# Designing a minibinder against Protein yippee-like

The target, Protein yippee-like from Pentapetalae: MHSVAVCFTAIFGSSFGGCRNQVSLHDDIIAKTFQGRYGRGFLFSHAMNIVVGPKEDRHLMTGLHTVADVYCGDCHEVLGWKYERAYEASQKYKEGKFILEKSKIVMENW

The starting binder, 83 residues long: PKSPEEILEEINPELAKEAKKIAKEKAKEVLKQKGISIEKAQFKFMNYASEYFEKKGYKNFEQNSPEGNLIAKMFLEELKKQQ

Here is the predicted structure of the unmutated complex.
């Protein structure tokens, strides 16, 4: 039995009750101690059913990075970002990984 | 110019002391492992450090914080030093 990470956003005016798009797996969590935009974020090794937005260079608290916002493929809500490139050697371990906001997802049994 | 350790000591001397301790210990462990990449070693260390510090009562420790950044640099420096 494995838990999945699903998009958990309210869709006002929709005939859906809310989004339940599967965007990752619980087993793909590789760190729980990251700061996102809206509180804690989880670092995931993989994400699915998402859209990666435009790449942007940003000076983060951990140095220069190229990042891209990550959107739910179904409801289009922003879920977090992807680390496209890290320019500091000490930060390269994050490359290719996804921050998904804890407030934007829930874990469900499947 | 101040080292990552010296900067962290100014911010939180207790955190810096513990970070130096675990960086040295884990660098020794990693260097015994044949074929491990620096990126994998860095990943394993930062996850270990996160758990270590939360168990020590540093609630709100975040890998992508200024303190987390300094600790990441300290580990990389230890790897180079012990090679």
């Amino acid at each position: 039995m494995h838990s999945v990470a699903v998009c958990f956003t309210a869709i006002f005016g929709s005939s859906f009750g809310g989004c339940r798009n599967q965007v990752s797996l619980h087993d793909d969590i590789i760190a729980k101690t990251f700061q996102g935009r809206y509180g804690r974020g989880f670092l995931f090794s993989h994400a699915m059913n998402i859209v990666v937005g435009p790449k942007e260079d940003r000076h983060l608290m951990t140095g220069l990075h190229t990042v891209a916002d990550v959107y739910c493929g179904d409801c289009h809500e922003v879920l977090g970002w992807k680390y496209e490139r890290a320019y500091e050697a000490s930060q390269k371990y994050k490359e290719g990984k996804f921050i998904l906001e804890k407030s934007k997802i829930v874990m469900e049994n499947w | 110019p101040k080292s990552p350790e010296e900067i962290l000591e100014e911010i939180n001397p207790e955190l810096a002391k513990e970070a130096k301790k675990i960086a040295k210990e884990k660098a020794k462990e990693v260097l015994k492992q044949k074929g491990i990449s620096i990126e994998k070693a860095q990943f394993k260390f930062m996850n270990y450090a996160s758990e270590y510090f939360e168990k020590k009562g540093y609630k709100n420790f975040e890998q992508n914080s200024p303190e987390g950044n300094l600790i990441a640099k300290m580990f990389l420096e230890e790897l180079k030093k012990q090679q």

The site includes target loop residues I30, T33, F34, Q35 and R40, a second loop at M61 and T62, and a helix spanning A89 to Y93. The binder meets it with helices 3 and 4 and their connecting loop. Every structure and binding effect described here is computed rather than measured.

## Step 1: N69→F

Only variants that improve binding make the budget. Does N69→F qualify? It does; predicted binding rises sharply. On binder helix 4, N69 touches target T62 and hydrogen-bonds to Q91. Phenylalanine gives up that bond but lies against target T62, G63, E88 and Q91, suggesting that this patch rewards broad coverage by a ring. This becomes the running best.

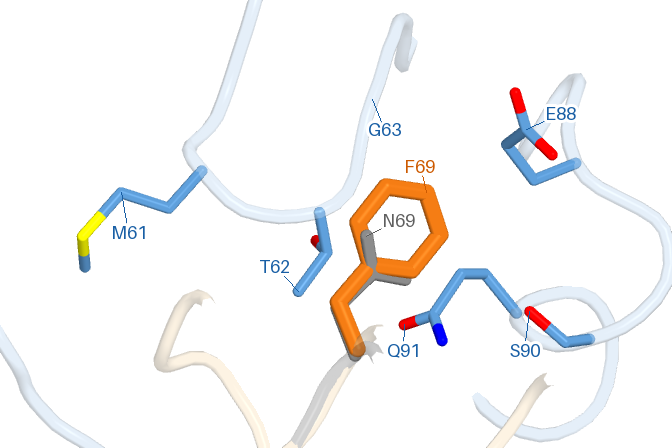
N69→F near target T62, G63, E88 and Q91, with the old side chain gray, the new one orange and target residues blue. Only one of the repeated predictions is pictured each time, with dashes for its possible hydrogen bonds; the text goes by what most predictions agree on, which may be fewer bonds.

## Step 2: E62→D

Is E62→D worth pursuing? No, it is predicted to bind far worse. In the binder loop, E62 touches target Q35 and forms a salt bridge with R40. The shorter aspartate bonds to the target's Q35 backbone but loses R40, while binder N64 leaves Q35 for target Y83 and K94. That rearrangement may explain the cost.

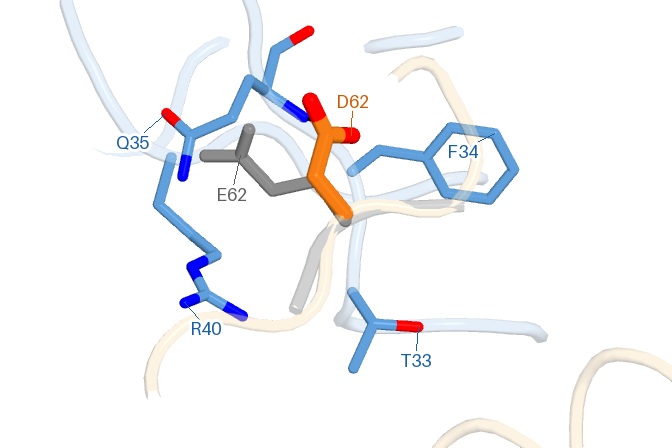
E62→D beside target Q35 and R40.

## Step 3: E62→K

Which direction does binding move with E62→K? Upward, in the prediction. Lysine extends along target T33, F34 and Q35. The added packing apparently outweighs losing the salt bridge, placing a positive charge near target R40, and breaking binder F61's backbone bond to that arginine. K62 joins the running best.

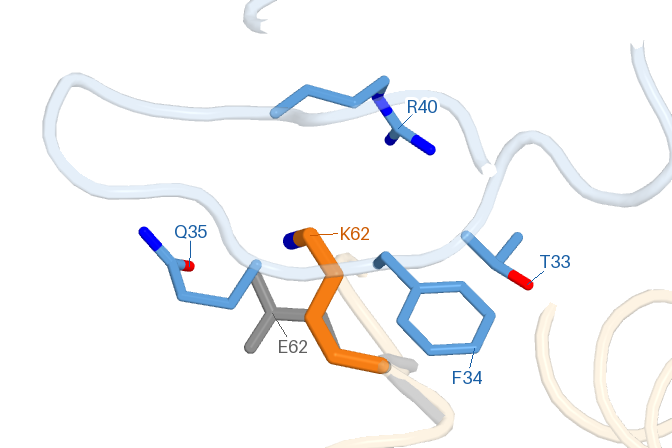
E62→K beside target T33, F34, Q35 and R40.

## Step 4: E39→D

How would you describe the impact of E39→D? Strongly negative for predicted binding. E39, on binder helix 3, rests against target K92 and Y93. Aspartate holds no lasting contact, and the binder shifts. Since the charge is unchanged, reach is probably what matters.

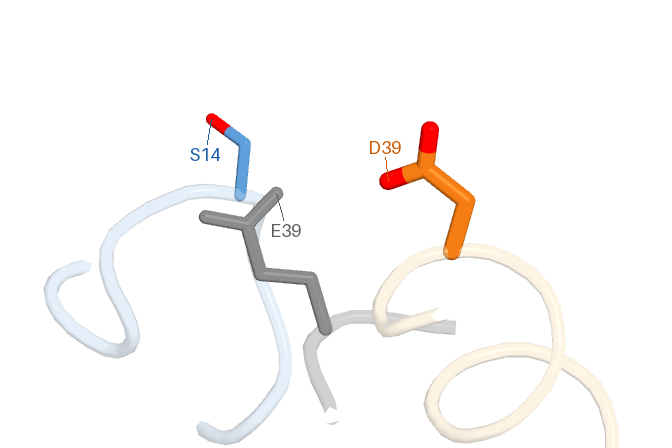
E39→D with target S14, the old binder overlaid on the new pose.

## Step 5: N64→Y

How does N64→Y rate as a change? Very harmful to predicted binding. In the binder loop, N64 lies against target F34 and Q35 and hydrogen-bonds to the Q35 backbone. The tyrosine variant cannot be placed reliably on the target, so crowding by the ring is only a guess.

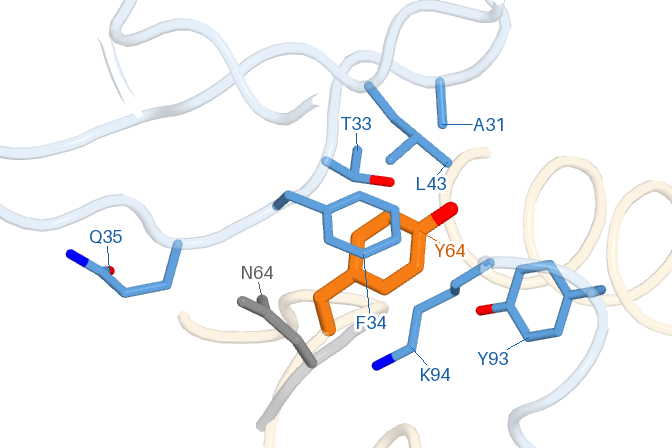
N64→Y overlaid on the earlier pose, near target T33, F34 and Q35.

## Step 6: K62→Q

Does K62→Q do anything to binding at all? Not really; the prediction is about the same. Glutamine gives up packing against target T33 but still touches F34 and Q35, and hydrogen-bonds to their backbone. This loop position seems to suit a long side chain without negative charge. The running best keeps K62.

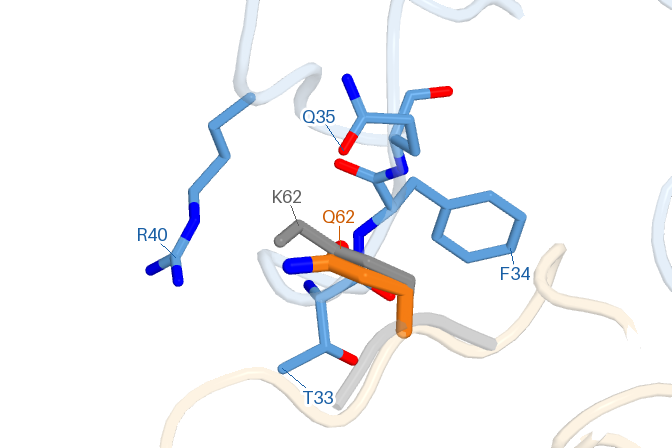
K62→Q beside target T33, F34, Q35 and R40.

## Step 7: A72→V

If only improvements count, does A72→V qualify? It doesn't; predicted binding goes down. On binder helix 4, both side chains merely graze target S90 and Q91. Elsewhere, binder M46 and Q63 lose target Y93, and binder F69 loses target G63, while binder E39, Q42 and F43 gain contacts. These mixed effects leave the cause unclear.

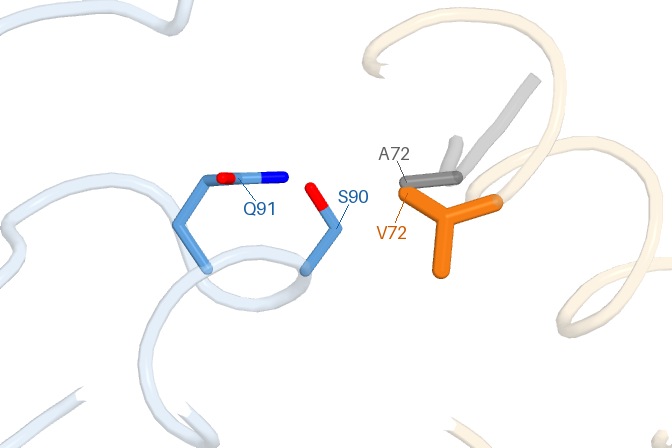
A72→V near target S90 and Q91.

## Step 8: Q63→Y

Is the Q63→Y variant worth following up? No, its computed binding is much weaker. The side chain of binder loop residue Q63 hydrogen-bonds to both target T33 and Y93. Tyrosine keeps the backbone pairing with T33 and touches target F34 and Y93, but loses both side-chain bonds. Binder N47 also loses its bond to target I30. Packing appears a poor substitute here.

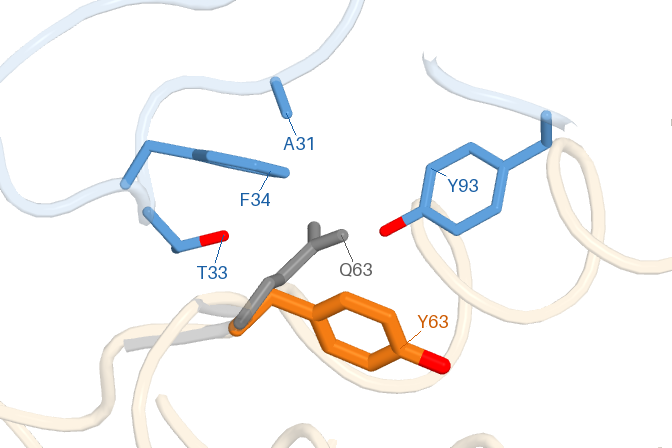
Q63→Y among target T33, F34 and Y93.

## Step 9: Q63→S

Which way does Q63→S move binding? Steeply downward, as modelled. Serine preserves the bonds to target T33 and the contact with F34, but not the bond to Y93. It is probably too short to link the target's loop and helix.

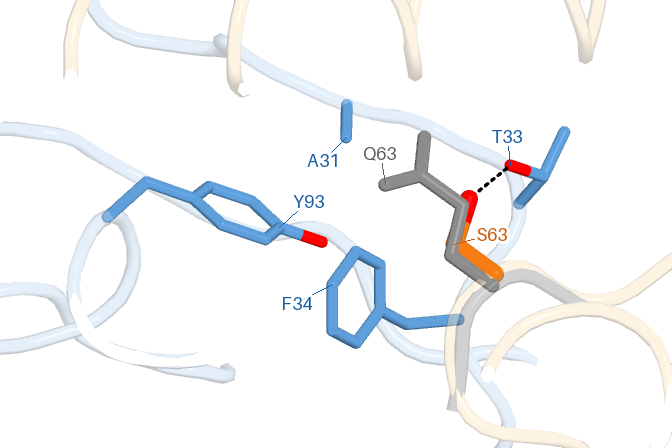
Q63→S among target T33, F34 and Y93.

## Step 10: A72→L

What impact does A72→L have on binding? A negligible one is predicted. Leucine reaches target Y93, which alanine does not, and the surrounding contacts change just as they do with valine. The new packing may offset the losses. A72 stays.

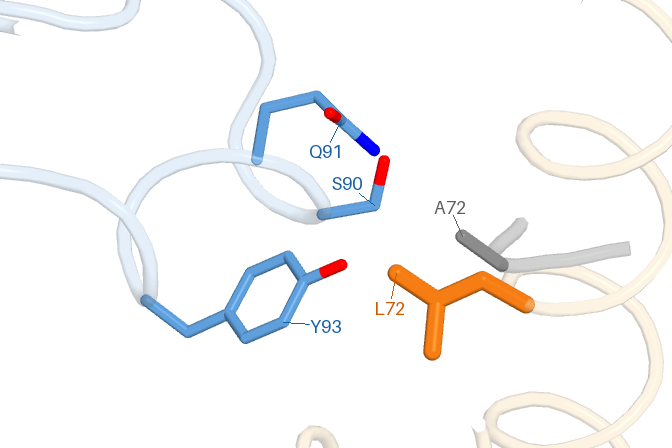
A72→L near target S90, Q91 and Y93.

## Step 11: Q63→H

How would you rate Q63→H? Very harmful, by prediction. Histidine retains the hydrogen bond to target Y93 and the backbone pairing with T33, but its side chain only touches T33. Binder F69 also loses target G63. Together with the serine result, this suggests that glutamine's value lies in bonding to both partners at once.

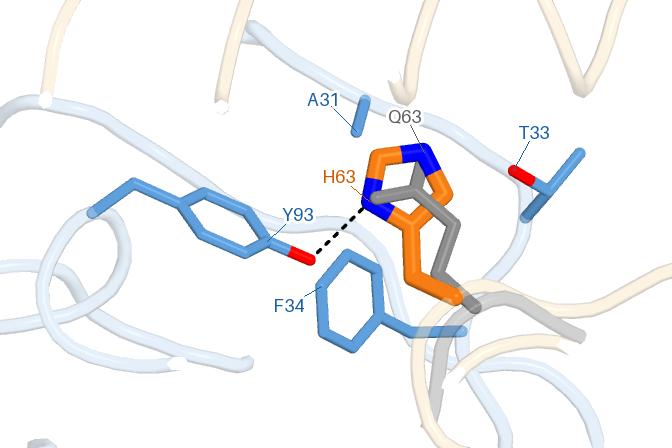
Q63→H among target T33, F34 and Y93.

## Step 12: A72→E

Does A72→E affect binding at all? Hardly; it is predicted to be neutral. Glutamate adds hydrogen bonds to target Q91 and Y93 and leans on Y93, with the same surrounding changes as valine and leucine. Both replacements that reach target Y93 break even, so this contact may compensate for binder M46 and Q63 losing theirs. The running best keeps A72.

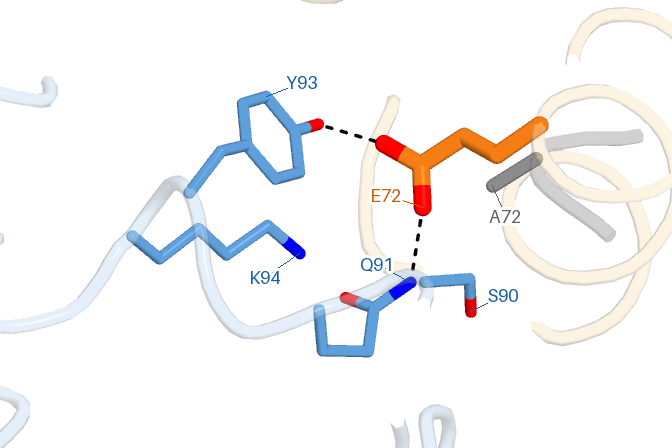
A72→E near target Q91, Y93 and K94.

## Step 13: S50→R

Does S50→R qualify for a budget reserved for better binders? No; predicted binding falls sharply. S50, on binder helix 3, sits against target T33 and hydrogen-bonds to it. With arginine, no dependable bound arrangement emerges. The long, charged side chain may simply not fit.

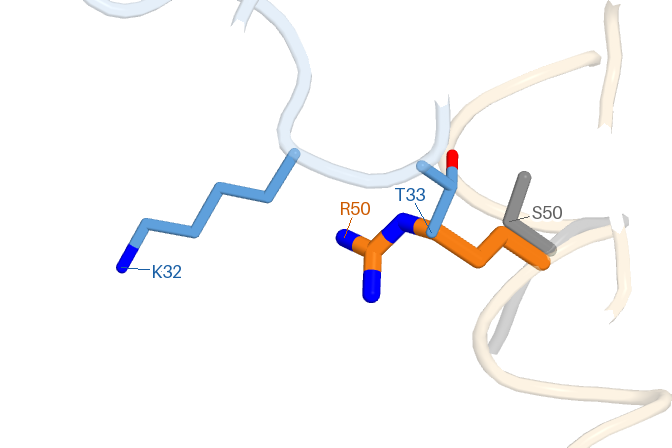
S50→R overlaid on the earlier pose, near target K32 and T33.

## Step 14: F43→L

Is F43→L worth pursuing? Yes, it is predicted to bind better. On binder helix 3, both residues nestle against target I30 and Y93. The smaller, branched leucine may fit this hydrophobic patch more comfortably, though the unchanged partners do not explain the gain. L43 joins F69 and K62 in the running best.

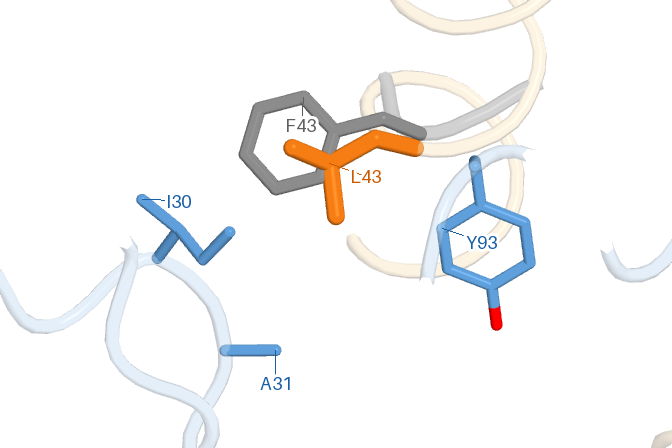
F43→L beside target I30, A31 and Y93.

## Step 15: N47→D

Where does binding go with N47→D? Downward, as computed. N47, on binder helix 3, hydrogen-bonds to the target's I30 backbone and touches A31, whereas aspartate only brushes I30. A likely reason is that an amide can donate a hydrogen bond to a backbone carbonyl and a carboxylate cannot.

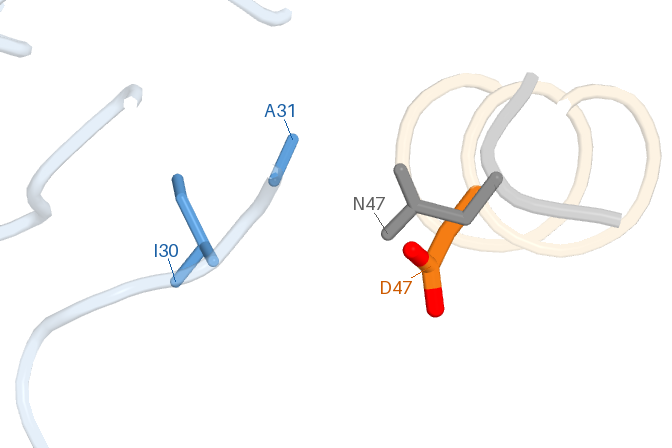
N47→D beside target I30 and A31.

## Step 16: N64→K

How would you describe the effect of N64→K? Negative for predicted binding. The binder sits differently, and this loop position leaves target F34 and Q35. Lysine instead hydrogen-bonds to target N21, touches N49 and forms a salt bridge with D74. These contacts apparently fail to make up for the original arrangement.

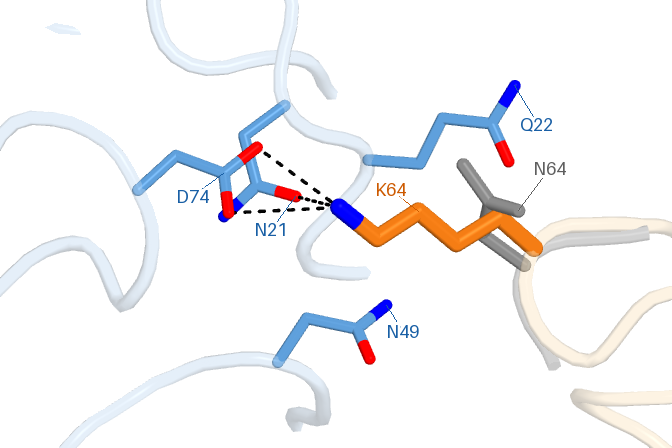
N64→K with target N21, N49 and D74, the old binder overlaid on the new pose.

## Step 17: N64→Y

How does N64→Y rate now that the binder carries L43? Again very harmful to predicted binding. The variant has no trustworthy placement to compare with asparagine's hold on target F34 and Q35. All the replacements tried here point toward a need for a compact polar residue.

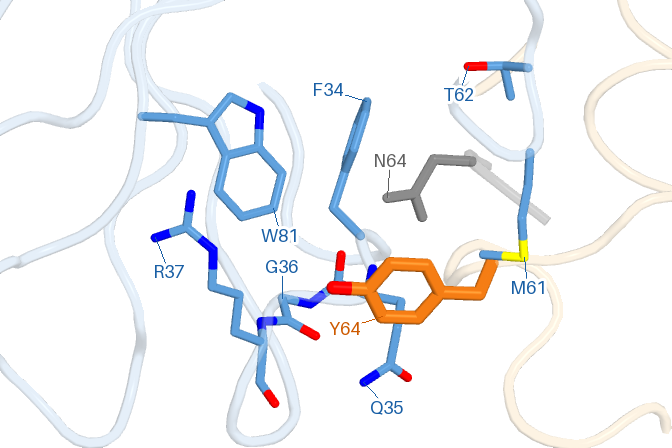
N64→Y overlaid on the earlier pose, near target F34, Q35, M61 and W81.

## Step 18: E54→D

Does E54→D do anything to binding? Not really; the prediction stays about level. E54, on binder helix 3, pairs with target R40 in the starting design but has no persistent partner in the running best. Aspartate has none either, which probably explains the indifference. E54 stays.

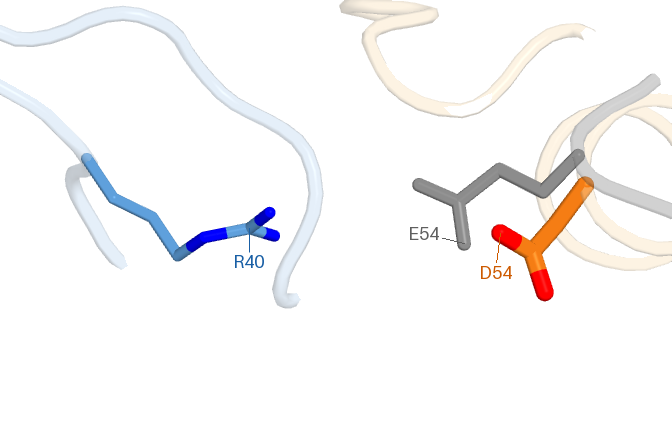
E54→D with target R40.

## The final design

The best design carries F43→L + E62→K + N69→F. It is predicted to bind far better than the start, and its interface is modelled with confidence.

Its sequence: PKSPEEILEEINPELAKEAKKIAKEKAKEVLKQKGISIEKAQLKFMNYASEYFEKKGYKNFKQNSPEGFLIAKMFLEELKKQQ

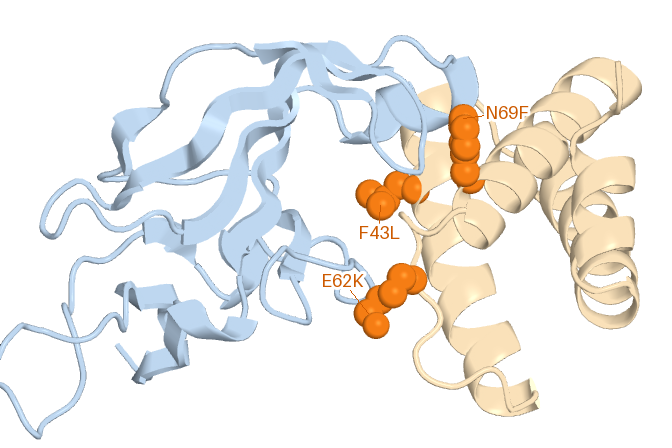
The final complex, with the target pale blue, the binder pale orange and the side chains from F43→L + E62→K + N69→F as orange spheres.

## What this target wants from a binder

The predictions favor an aromatic ring at binder position 69, covering target T62, G63, E88 and Q91, and leucine at 43, against target I30 and Y93. At binder position 62 they favor a long, non-acidic side chain, lysine or glutamine, and at 39 the reach of glutamate.

They also favor keeping the binder's hydrogen bonds to the target loop: N47 and N64 to its backbone, the small S50 to T33, and Q63 bridging T33 and helix residue Y93. Binder Q42, M46, P66 and L76 add packing but remain untested. Alanine suffices at 72, and shortening E54 makes little difference.

The changes to avoid, by these predictions, are aspartate at binder positions 39, 47 or 62, bulky residues at 50 or 64, valine at 72, and replacements for Q63 that break its bridge.